# Antibody Fv mutations at the interface with a Streptomyces carbohydrate-binding protein

The target is a carbohydrate-binding protein from an unclassified Streptomyces.

Target sequence: MTRAENFDDYGAISLVDESKASGTAVSATADGAWLKFTDARLITGASTVTARLAGAAGTLQVRPGSPTGRLLGTAHFDGTSSPYSYDTVTAPLTGAAKGVRNVCLVLSKGLRLSTFNLGPVSGG

Starting Fv, with heavy (HC) and light (LC) chains each numbered sequentially: VH: QVQLQQSGAELMKPGASVKISCKATGYTYTDDYAEWVKQRPGHGLEWIGEILTSEGDTNYNEKFKGKATFTADTSSNTAYMQLSSLTSEDSAVYYCARNIYTRRRPGFYWGQGTSVTVSS VL: DIKMTQSPSSMYASLGERVTITCKASQDILNFLSWFQQKPGKSPKTLIYRASNLADGVPSRFSGSGSGQDYSLTISSLEYEDMGIYYCLQYNESPHTFGSGTKLEIK

Predicted starting complex, target first:
């Protein structure tokens, strides 16, 4: 499981409160907002993405290396009634990104992401 | 400033192979894709595909699978495209580009182009 | 494949005019669109990346707008140096696809 705010690079992202009490999430301020994670354990062998999302309906895309990389999969999110109400969505990924150590998430406007997981993940 | 320097023009015979280079300078190495584009008169611009220069992940336009092969040398920040079994249809100007997604040097940068002429 | 319908294919405009060129994608491309200018014998020059970001060194009279499937490039006041062919490119999905181009001429 990866915290969304632990990104290594980003575009069109704001840090927001995950809940009124505690925690941090990221919010997409525009379509095509993106996060990059450079930890090699995240993408090798992944066949699914699971994301904990709140806010507006939209999509989360998974791409190797860069927001312009091959589209590995898309998680569709129906939205929630409040920015503090989370649902978990799961989507399949293709296994084609062999040997790539970086992963990018691309978000539609208004999504809030707290955590995600790429599975199955190599045990390291 | 980001600059993409491509190798020089090539005059080739049918059936041969050619390898075009694209060296990026003006920024610290990052994990970005090198894009390859073909331009012929009357045919507009065609995307050939891309390679993740740090890791070698490739993504080919189906039209160019078997024709184009991408490689990269991370230490020199140089991407390569090899075109095989050349025909007159491969006569074109070939561009490399980088669509850079970073806070430091964002943008879409083009090389100067490499003319390939395949003589009959 | 995502089709990019670019219009117009060519146009004449006067110095100082406001010029708008459009690209329509066959599906949502999440602002993964760039605009390029190409002059004869030269490589393309990026004007706008990610739908609305002005590239370094590009005059502020150029702007990009749109979202979803519909995108526009605007030149607020046409100058002589703006003659050339303009292309859009979507890079949301493979294969990445260009518009067919707009030839802009000064009358």
């Amino acid at each position: 499981m990866t915290r969304a705010e632990n990104f290594d690079d980003y575009g069109a992202i704001s840090l927001v409160d995950e809940s009124k009490a505690s925690g941090t999430a990221v919010s997409a301020t525009a379509d095509g907002a993106w996060l990059k994670f450079t930890d090699a354990r995240l993408i090798t062998g992944a066949s699914t993405v699971t994301a904990r999302l709140a806010g507006a309906a939209g999509t989360l895309q998974v791409r190797p290396g860069s927001p312009t990389g091959r589209l590995l999969g898309t998680a569709h999110f129906d939205g929630t009634s409040s920015p503090y109400s989370y649902d978990t969505v799961t989507a399949p990924l293709t296994g084609a990104a062999k040997g790539v150590r970086n992963v990018c998430l691309v978000l539609s406007k208004g999504l809030r992401l707290s955590t995600f997981n790429l599975g199955p993940v190599s045990g390291g | 400033q980001v600059q993409l320097q491509q190798s020089g023009a090539e005059l080739m015979k049918p059936g041969a192979s050619v390898k075009i280079s694209c060296k990026a300078t003006g920024y610290t190495y990052t994990d970005d894709y090198a894009e390859w584009v073909k331009q012929r008169p009357g045919h507009g611009l065609e995307w050939i595909g891309e390679i993740l220069t740090s890791e070698g992940d490739t993504n080919y336009n189906e039209k160019f699978k078997g024709k184009a092969t991408f490689t990269a040398d991370t230490s020199s920040n140089t991407a390569y495209m090899q075109l095989s079994s050349l025909t007159s249809e491969d006569s074109a100007v070939y561009y490399c580009a980088r669509n850079i997604y970073t806070r430091r040097r964002p943008g879409f940068y083009w090389g100067q182009g490499t003319s390939v002429t395949v003589s009959s | 494949d995502i089709k990019m319908t670019q219009s117009p294919s060519s146009m004449y405009a006067s110095l100082g005019e406001r010029v708008t060129i459009t690209c329509k994608a066959s599906q949502d491309i999440l602002n993964f669109l760039s605009w390029f200018q190409q002059k004869p014998g030269k490589s393309p020059k990026t004007l706008i990346y990610r739908a609305s970001n002005l590239a370094d060194g590009v005059p502020s009279r150029f702007s990009g707008s749109g979202s979803g499937q519909d995108y526009s490039l605007t030149i607020s006041s046409l100058e002589y140096e703006d003659m050339g062919i303009y292309y859009c490119l979507q890079y949301n999905e493979s294969p990445h696809t260009f518009g067919s181009g707009t030839k802009l001429e000064i009358k």

All structures and binding outcomes here are computed rather than measured, and experiments might show otherwise.

## The heavy chain along the target's Pro64–Arg70 segment

HC Tyr33→Phe, in CDR-H1, is predicted to bind far worse than the starting design, which remains the incumbent. The tyrosine hydrogen-bonds to the backbone of target Pro64 and lies against Ser66 and Gly69. Phenylalanine lacks only the hydroxyl, which suggests that this bond matters, although the mutant cannot be placed reliably enough to describe its contacts.

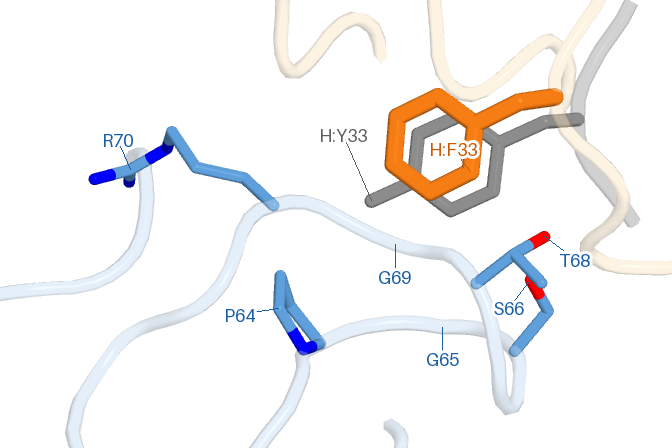
HC Tyr33→Phe beside target Pro64, Ser66 and Gly69, with the old side chain in gray, the new one in orange and target residues in blue. Dashes in these pictures mark polar contacts in a single prediction; the text follows the consensus of the predictions, so the two can differ.

HC Glu50→Asp, in CDR-H2, is predicted to be neutral and is not kept. The glutamate only grazes target Thr68, Gly69 and Arg70, and the shorter aspartate makes no lasting contact. There seems to be little here to lose.

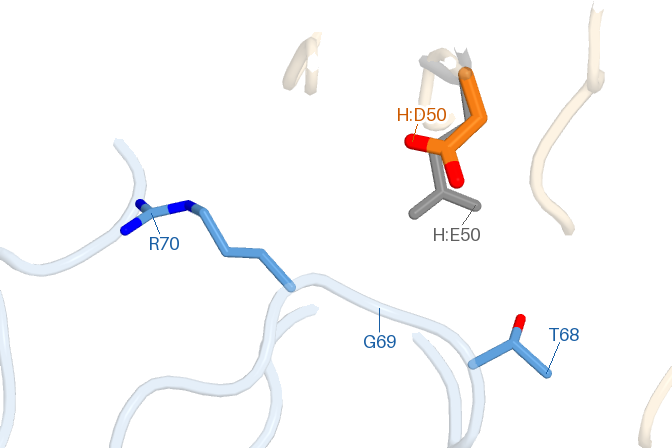
HC Glu50→Asp near target Thr68, Gly69 and Arg70.

The CDR-H3 mutant HC Tyr101→Glu outperforms the incumbent in silico and replaces it. Both side chains rest against target Trp34, Pro67 and Thr68, while LC Arg50 gains a hydrogen bond to the backbone of target Gly32. The benefit may be indirect, since the local contacts do not explain why a carboxylate would suit this largely nonpolar patch.

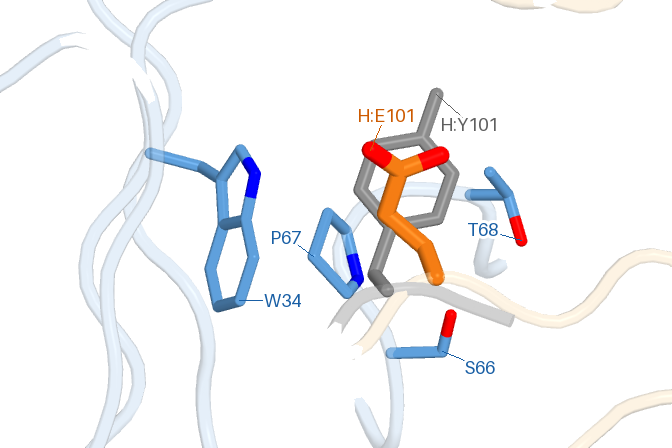
HC Tyr101→Glu with target Trp34, Pro67 and Thr68.

## Contacts with target Leu71, Arg101 and Trp34

LC Glu93→Tyr, in CDR-L3, is predicted to be beneficial and is carried forward. Either residue touches target Leu71, but an aromatic ring is plausibly a better partner for leucine than a charged side chain. Elsewhere, HC Glu55 gains a hydrogen bond to the backbone of target Arg101, which may also contribute.

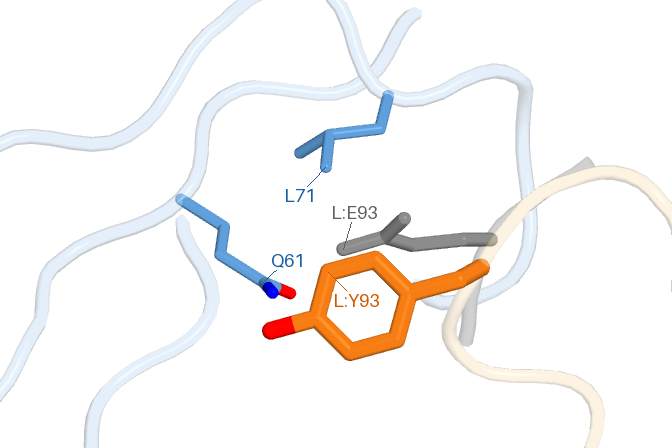
LC Glu93→Tyr with target Gln61 and Leu71.

HC Glu55→Trp, in CDR-H2, performs about like the incumbent in silico, so glutamate stays. Tryptophan preserves contact with target Val100 and Arg101 and reaches Gly99, but gives up the hydrogen bond to the Arg101 backbone. HC Asp57 also loses touch with target Val100. The added surface may roughly offset these losses.

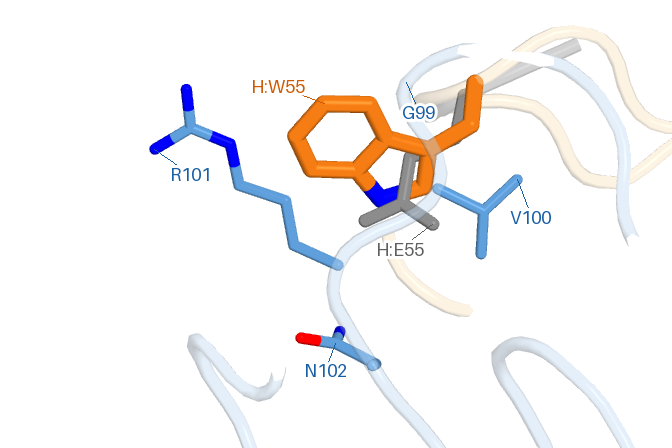
HC Glu55→Trp beside target Gly99, Val100 and Arg101.

Back in CDR-H3, the HC Glu101→Phe mutant is predicted to bind better and becomes the incumbent. By this stage the glutamate contacts only target Pro67 and Thr68, whereas phenylalanine also reaches Trp34. Hydrogen bonds appear from HC Thr102 to target Asp9 and from LC Asn31 to the backbone of target Asp31. Those from LC Arg50 to target Gly32 and from the LC Asn92 side chain to target Arg63 disappear, as does a contact between HC Asp57 and target Ala97.

A nonpolar ring is a natural match for tryptophan and proline. Aromaticity alone cannot be the explanation, however, because glutamate outperforms tyrosine here in silico. The tyrosine hydroxyl may be poorly accommodated, or the surrounding rearrangements may account for the difference.

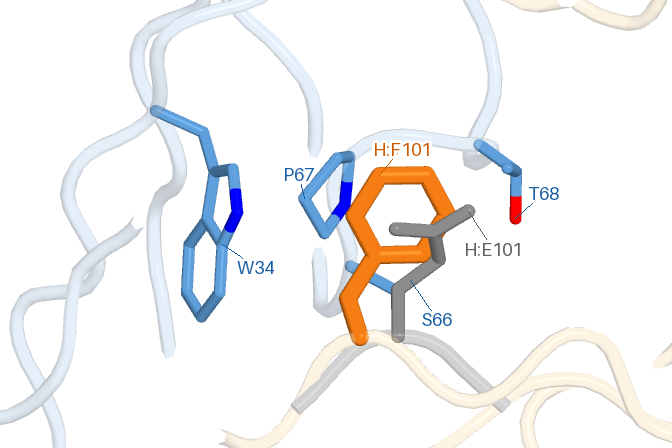
HC Glu101→Phe with target Trp34, Pro67 and Thr68.

## Around target Arg70 and Gln61

A neutral effect is predicted for HC Asn59→Glu in CDR-H2, and the incumbent stands. Both residues lie alongside target Arg70. The new carboxylate forms no salt bridge, perhaps because that arginine already pairs with HC Asp57.

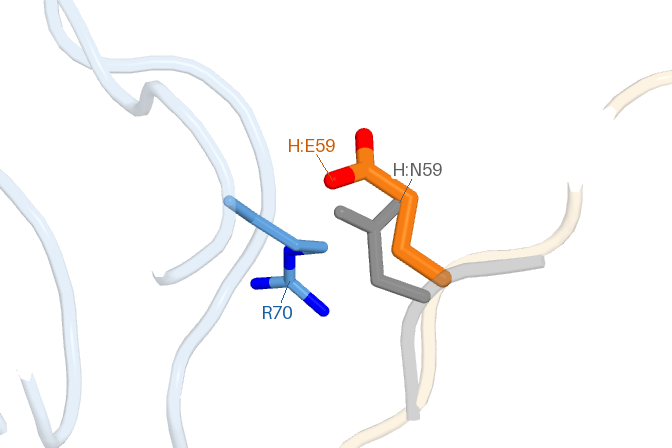
HC Asn59→Glu next to target Arg70.

HC Glu50→Asp, now made in the updated incumbent, is again predicted to be neutral and is set aside. The glancing contacts with target Thr68, Gly69 and Arg70 fade as before. Target Arg70 gains hydrogen bonds with the HC Thr58 backbone and with HC Asn59 but loses its packing against the latter, apparently to no net effect.

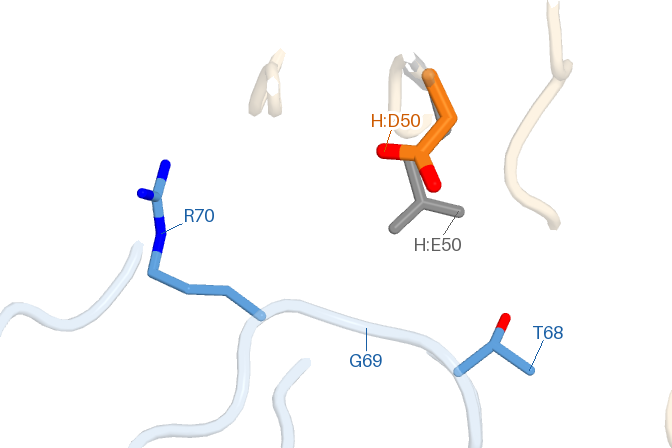
HC Glu50→Asp with target Thr68, Gly69 and Arg70.

In CDR-L3, LC Asn92→Phe is predicted to be strongly deleterious and is discarded. In the incumbent, the asparagine hydrogen-bonds to target Gln61 through its side chain and to target Arg63 through its backbone. Phenylalanine keeps the backbone bond but can only lean against Gln61, and neighboring LC Tyr93 loses contact with target Leu71. The missing polar group and added bulk probably both hurt, and a new bond from the HC Arg103 backbone to target Asp9 does not compensate.

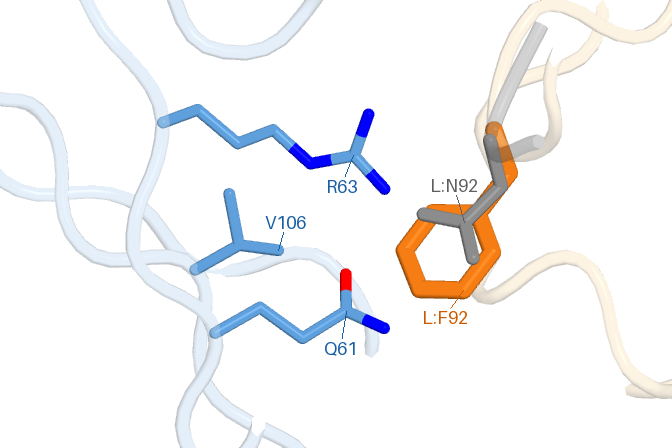
LC Asn92→Phe among target Gln61, Arg63 and Val106.

## CDR-H3 at target Asp9, Tyr10 and Thr68

HC Arg103→Tyr is predicted to bind about as well as the incumbent and is not adopted. Arginine forms a salt bridge with target Asp9 and lies against Tyr10. The mutant residue keeps the Tyr10 contact and instead hydrogen-bonds to Asp9 through its own backbone, so a positive charge appears dispensable here.

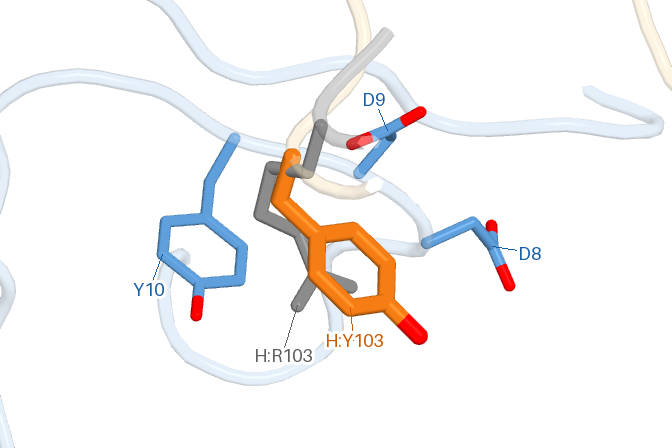
HC Arg103→Tyr beside target Asp8, Asp9 and Tyr10.

HC Arg103→Phe underperforms in silico, leaving arginine in place. Like tyrosine, it trades the salt bridge for a backbone hydrogen bond to target Asp9 and touches Tyr10, but it also presses against Asp9. New contacts of HC Glu55 with target Gly99 and HC Asp57 with target Ala97 do not rescue it. Together, the variants suggest that a side chain beside this aspartate needs a polar tip, charged or not.

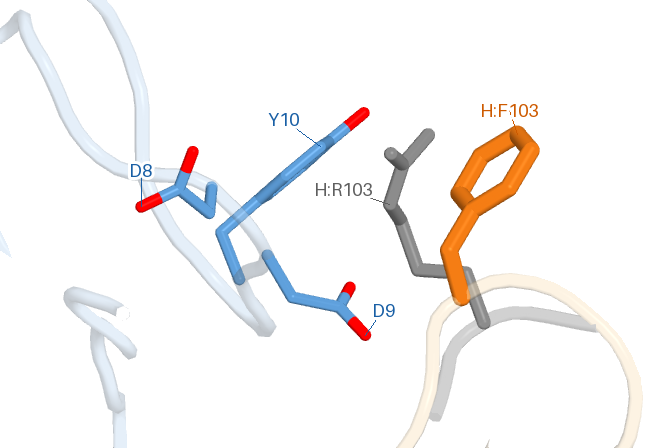
HC Arg103→Phe beside target Asp8, Asp9 and Tyr10.

Near the base of the loop, HC Asn99→Ser is predicted to bind far worse and is dropped. Asparagine merely brushes target Thr68 and serine has no stable contact, so direct interactions hardly explain the effect. Elsewhere, the salt bridge between HC Glu55 and target Arg101 is lost, along with the hydrogen bonds from HC Thr102 to target Asp9 and from LC Asn31 to target Asp31. Such scattered losses suggest that the asparagine supports the shape of the binding loops.

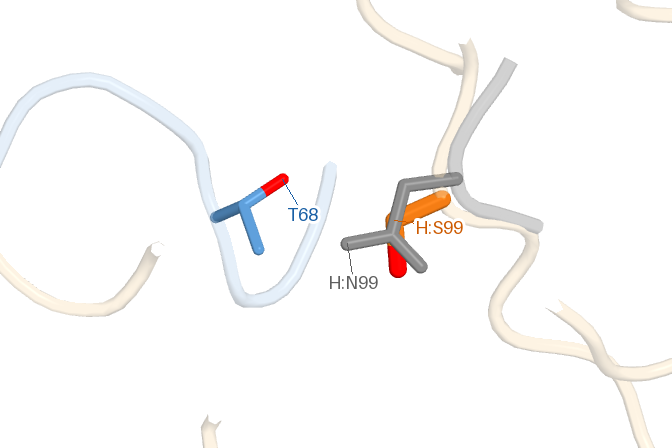
HC Asn99→Ser near target Thr68.

## CDR-H1, CDR-H2 and CDR-L3 along target Gln61–Arg70

HC Glu50→His is predicted to be neutral, and the incumbent is unchanged. Of the glutamate's faint contacts with target Thr68, Gly69 and Arg70, histidine retains only that with Thr68, and HC Leu52 loses touch with target Val100. As with aspartate, the position seems too loosely engaged to matter much.

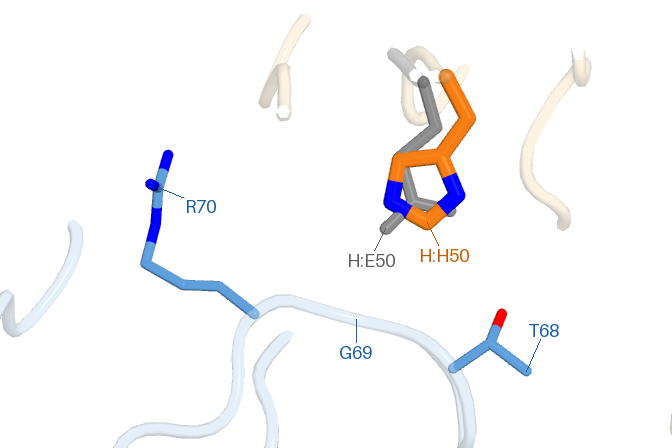
HC Glu50→His near target Thr68, Gly69 and Arg70.

HC Tyr33→Phe, repeated in the current incumbent, underperforms by a wide margin in silico and is rejected. This time its contacts can be described: the ring still meets target Gly69 but loses both the Ser66 contact and the hydrogen bond to the Pro64 backbone. The bond between HC Thr102 and target Asp9 also goes. The same outcome in both backgrounds supports the inference that the hydroxyl anchors CDR-H1 to this segment.

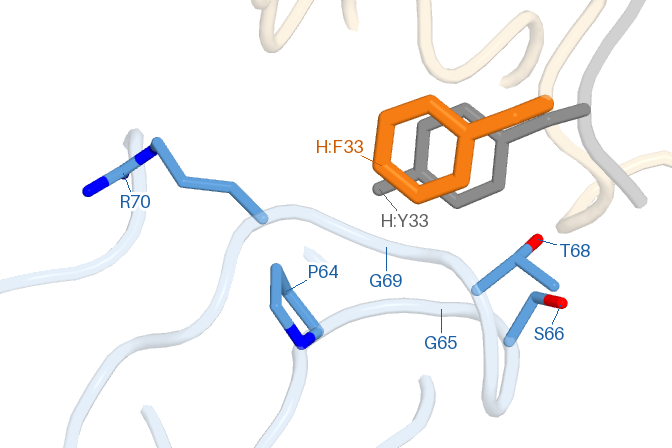
HC Tyr33→Phe with target Pro64, Ser66 and Gly69.

Much worse binding is predicted for HC Asp57→Asn in CDR-H2, so aspartate is retained. The amide has nearly the same shape and still touches target Val100, but it cannot form the salt bridge with target Arg70, making charge the likely cause. In addition, HC Thr102 loses its bond to target Asp9, and the LC Asn92 side chain switches from target Gln61 to Arg63.

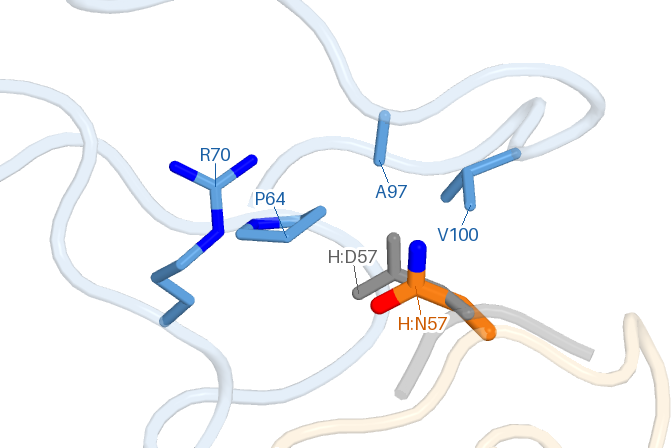
HC Asp57→Asn among target Pro64, Arg70, Ala97 and Val100.

HC Leu52→Ile, also in CDR-H2, is predicted to be deleterious and is not kept. Leucine fits against target Gly65 and Val100, whereas isoleucine only skims Pro64 and Gly65. The bond from HC Thr102 to target Asp9 is again lost. The isomers are similarly hydrophobic, so branching closer to the backbone probably spoils the fit.

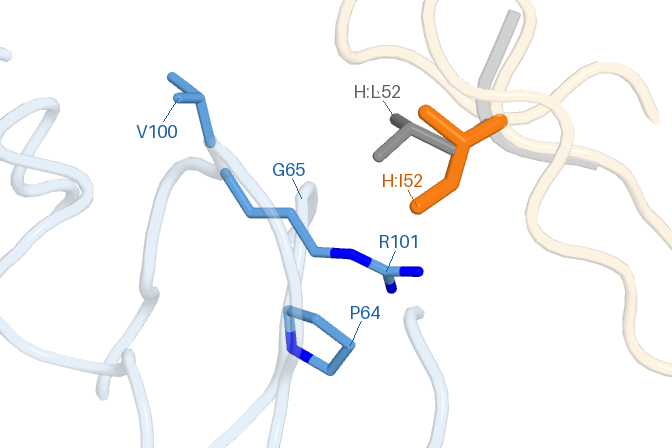
HC Leu52→Ile with target Pro64, Gly65 and Val100.

The LC Asn92→Ser mutant is predicted to bind worse and does not displace the incumbent. Its backbone still bonds to target Arg63, but the side-chain hydrogen bond to target Gln61 is gone, presumably because serine is too short. Phenylalanine loses the same bond at greater cost, consistent with an additional penalty for bulk.

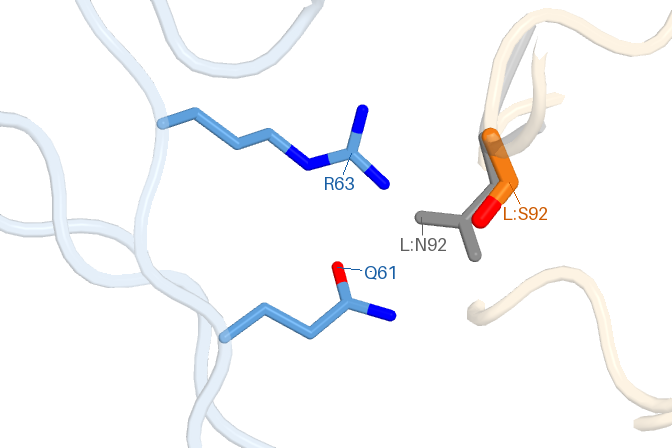
LC Asn92→Ser beside target Gln61 and Arg63.

## The interface as a whole

The best design carries HC Tyr101→Phe/LC Glu93→Tyr, with the HC position reached by way of glutamate. It is predicted to bind far better than the starting Fv, and its interface is modelled with confidence.

Final sequence: VH: QVQLQQSGAELMKPGASVKISCKATGYTYTDDYAEWVKQRPGHGLEWIGEILTSEGDTNYNEKFKGKATFTADTSSNTAYMQLSSLTSEDSAVYYCARNIFTRRRPGFYWGQGTSVTVSS VL: DIKMTQSPSSMYASLGERVTITCKASQDILNFLSWFQQKPGKSPKTLIYRASNLADGVPSRFSGSGSGQDYSLTISSLEYEDMGIYYCLQYNYSPHTFGSGTKLEIK

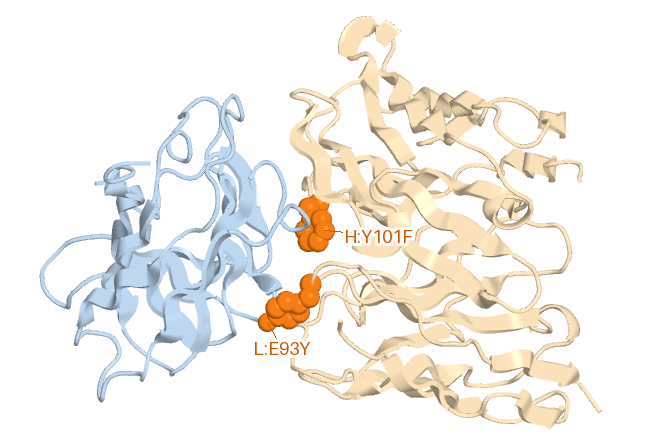
The final complex, with the target in pale blue, the Fv in pale orange and the side chains from HC Tyr101→Phe/LC Glu93→Tyr as orange spheres.

Against this target, the predictions favor phenylalanine at HC 101 on the patch around target Trp34 and Pro67, tyrosine at LC 93 beside target Leu71, and leucine at HC 52 against target Gly65 and Val100. They also favor precisely placed polar groups: the HC Tyr33 hydroxyl at the target Pro64 backbone, the HC Asp57 charge at target Arg70, and the LC Asn92 amide at target Gln61. HC Asn99 appears worth preserving despite its minimal contact, and HC 103 does best with a polar-tipped residue such as arginine or tyrosine near target Asp9.

HC positions 50, 55 and 59 tolerate the mutations tried but show no predicted gain. The predictions disfavor replacing the polar residues at LC 92 or HC 103 with a nonpolar ring, and they penalize even conservative changes that remove an anchoring hydroxyl, neutralize the partner of target Arg70, shorten HC Asn99 or LC Asn92, or move the branch point of HC Leu52.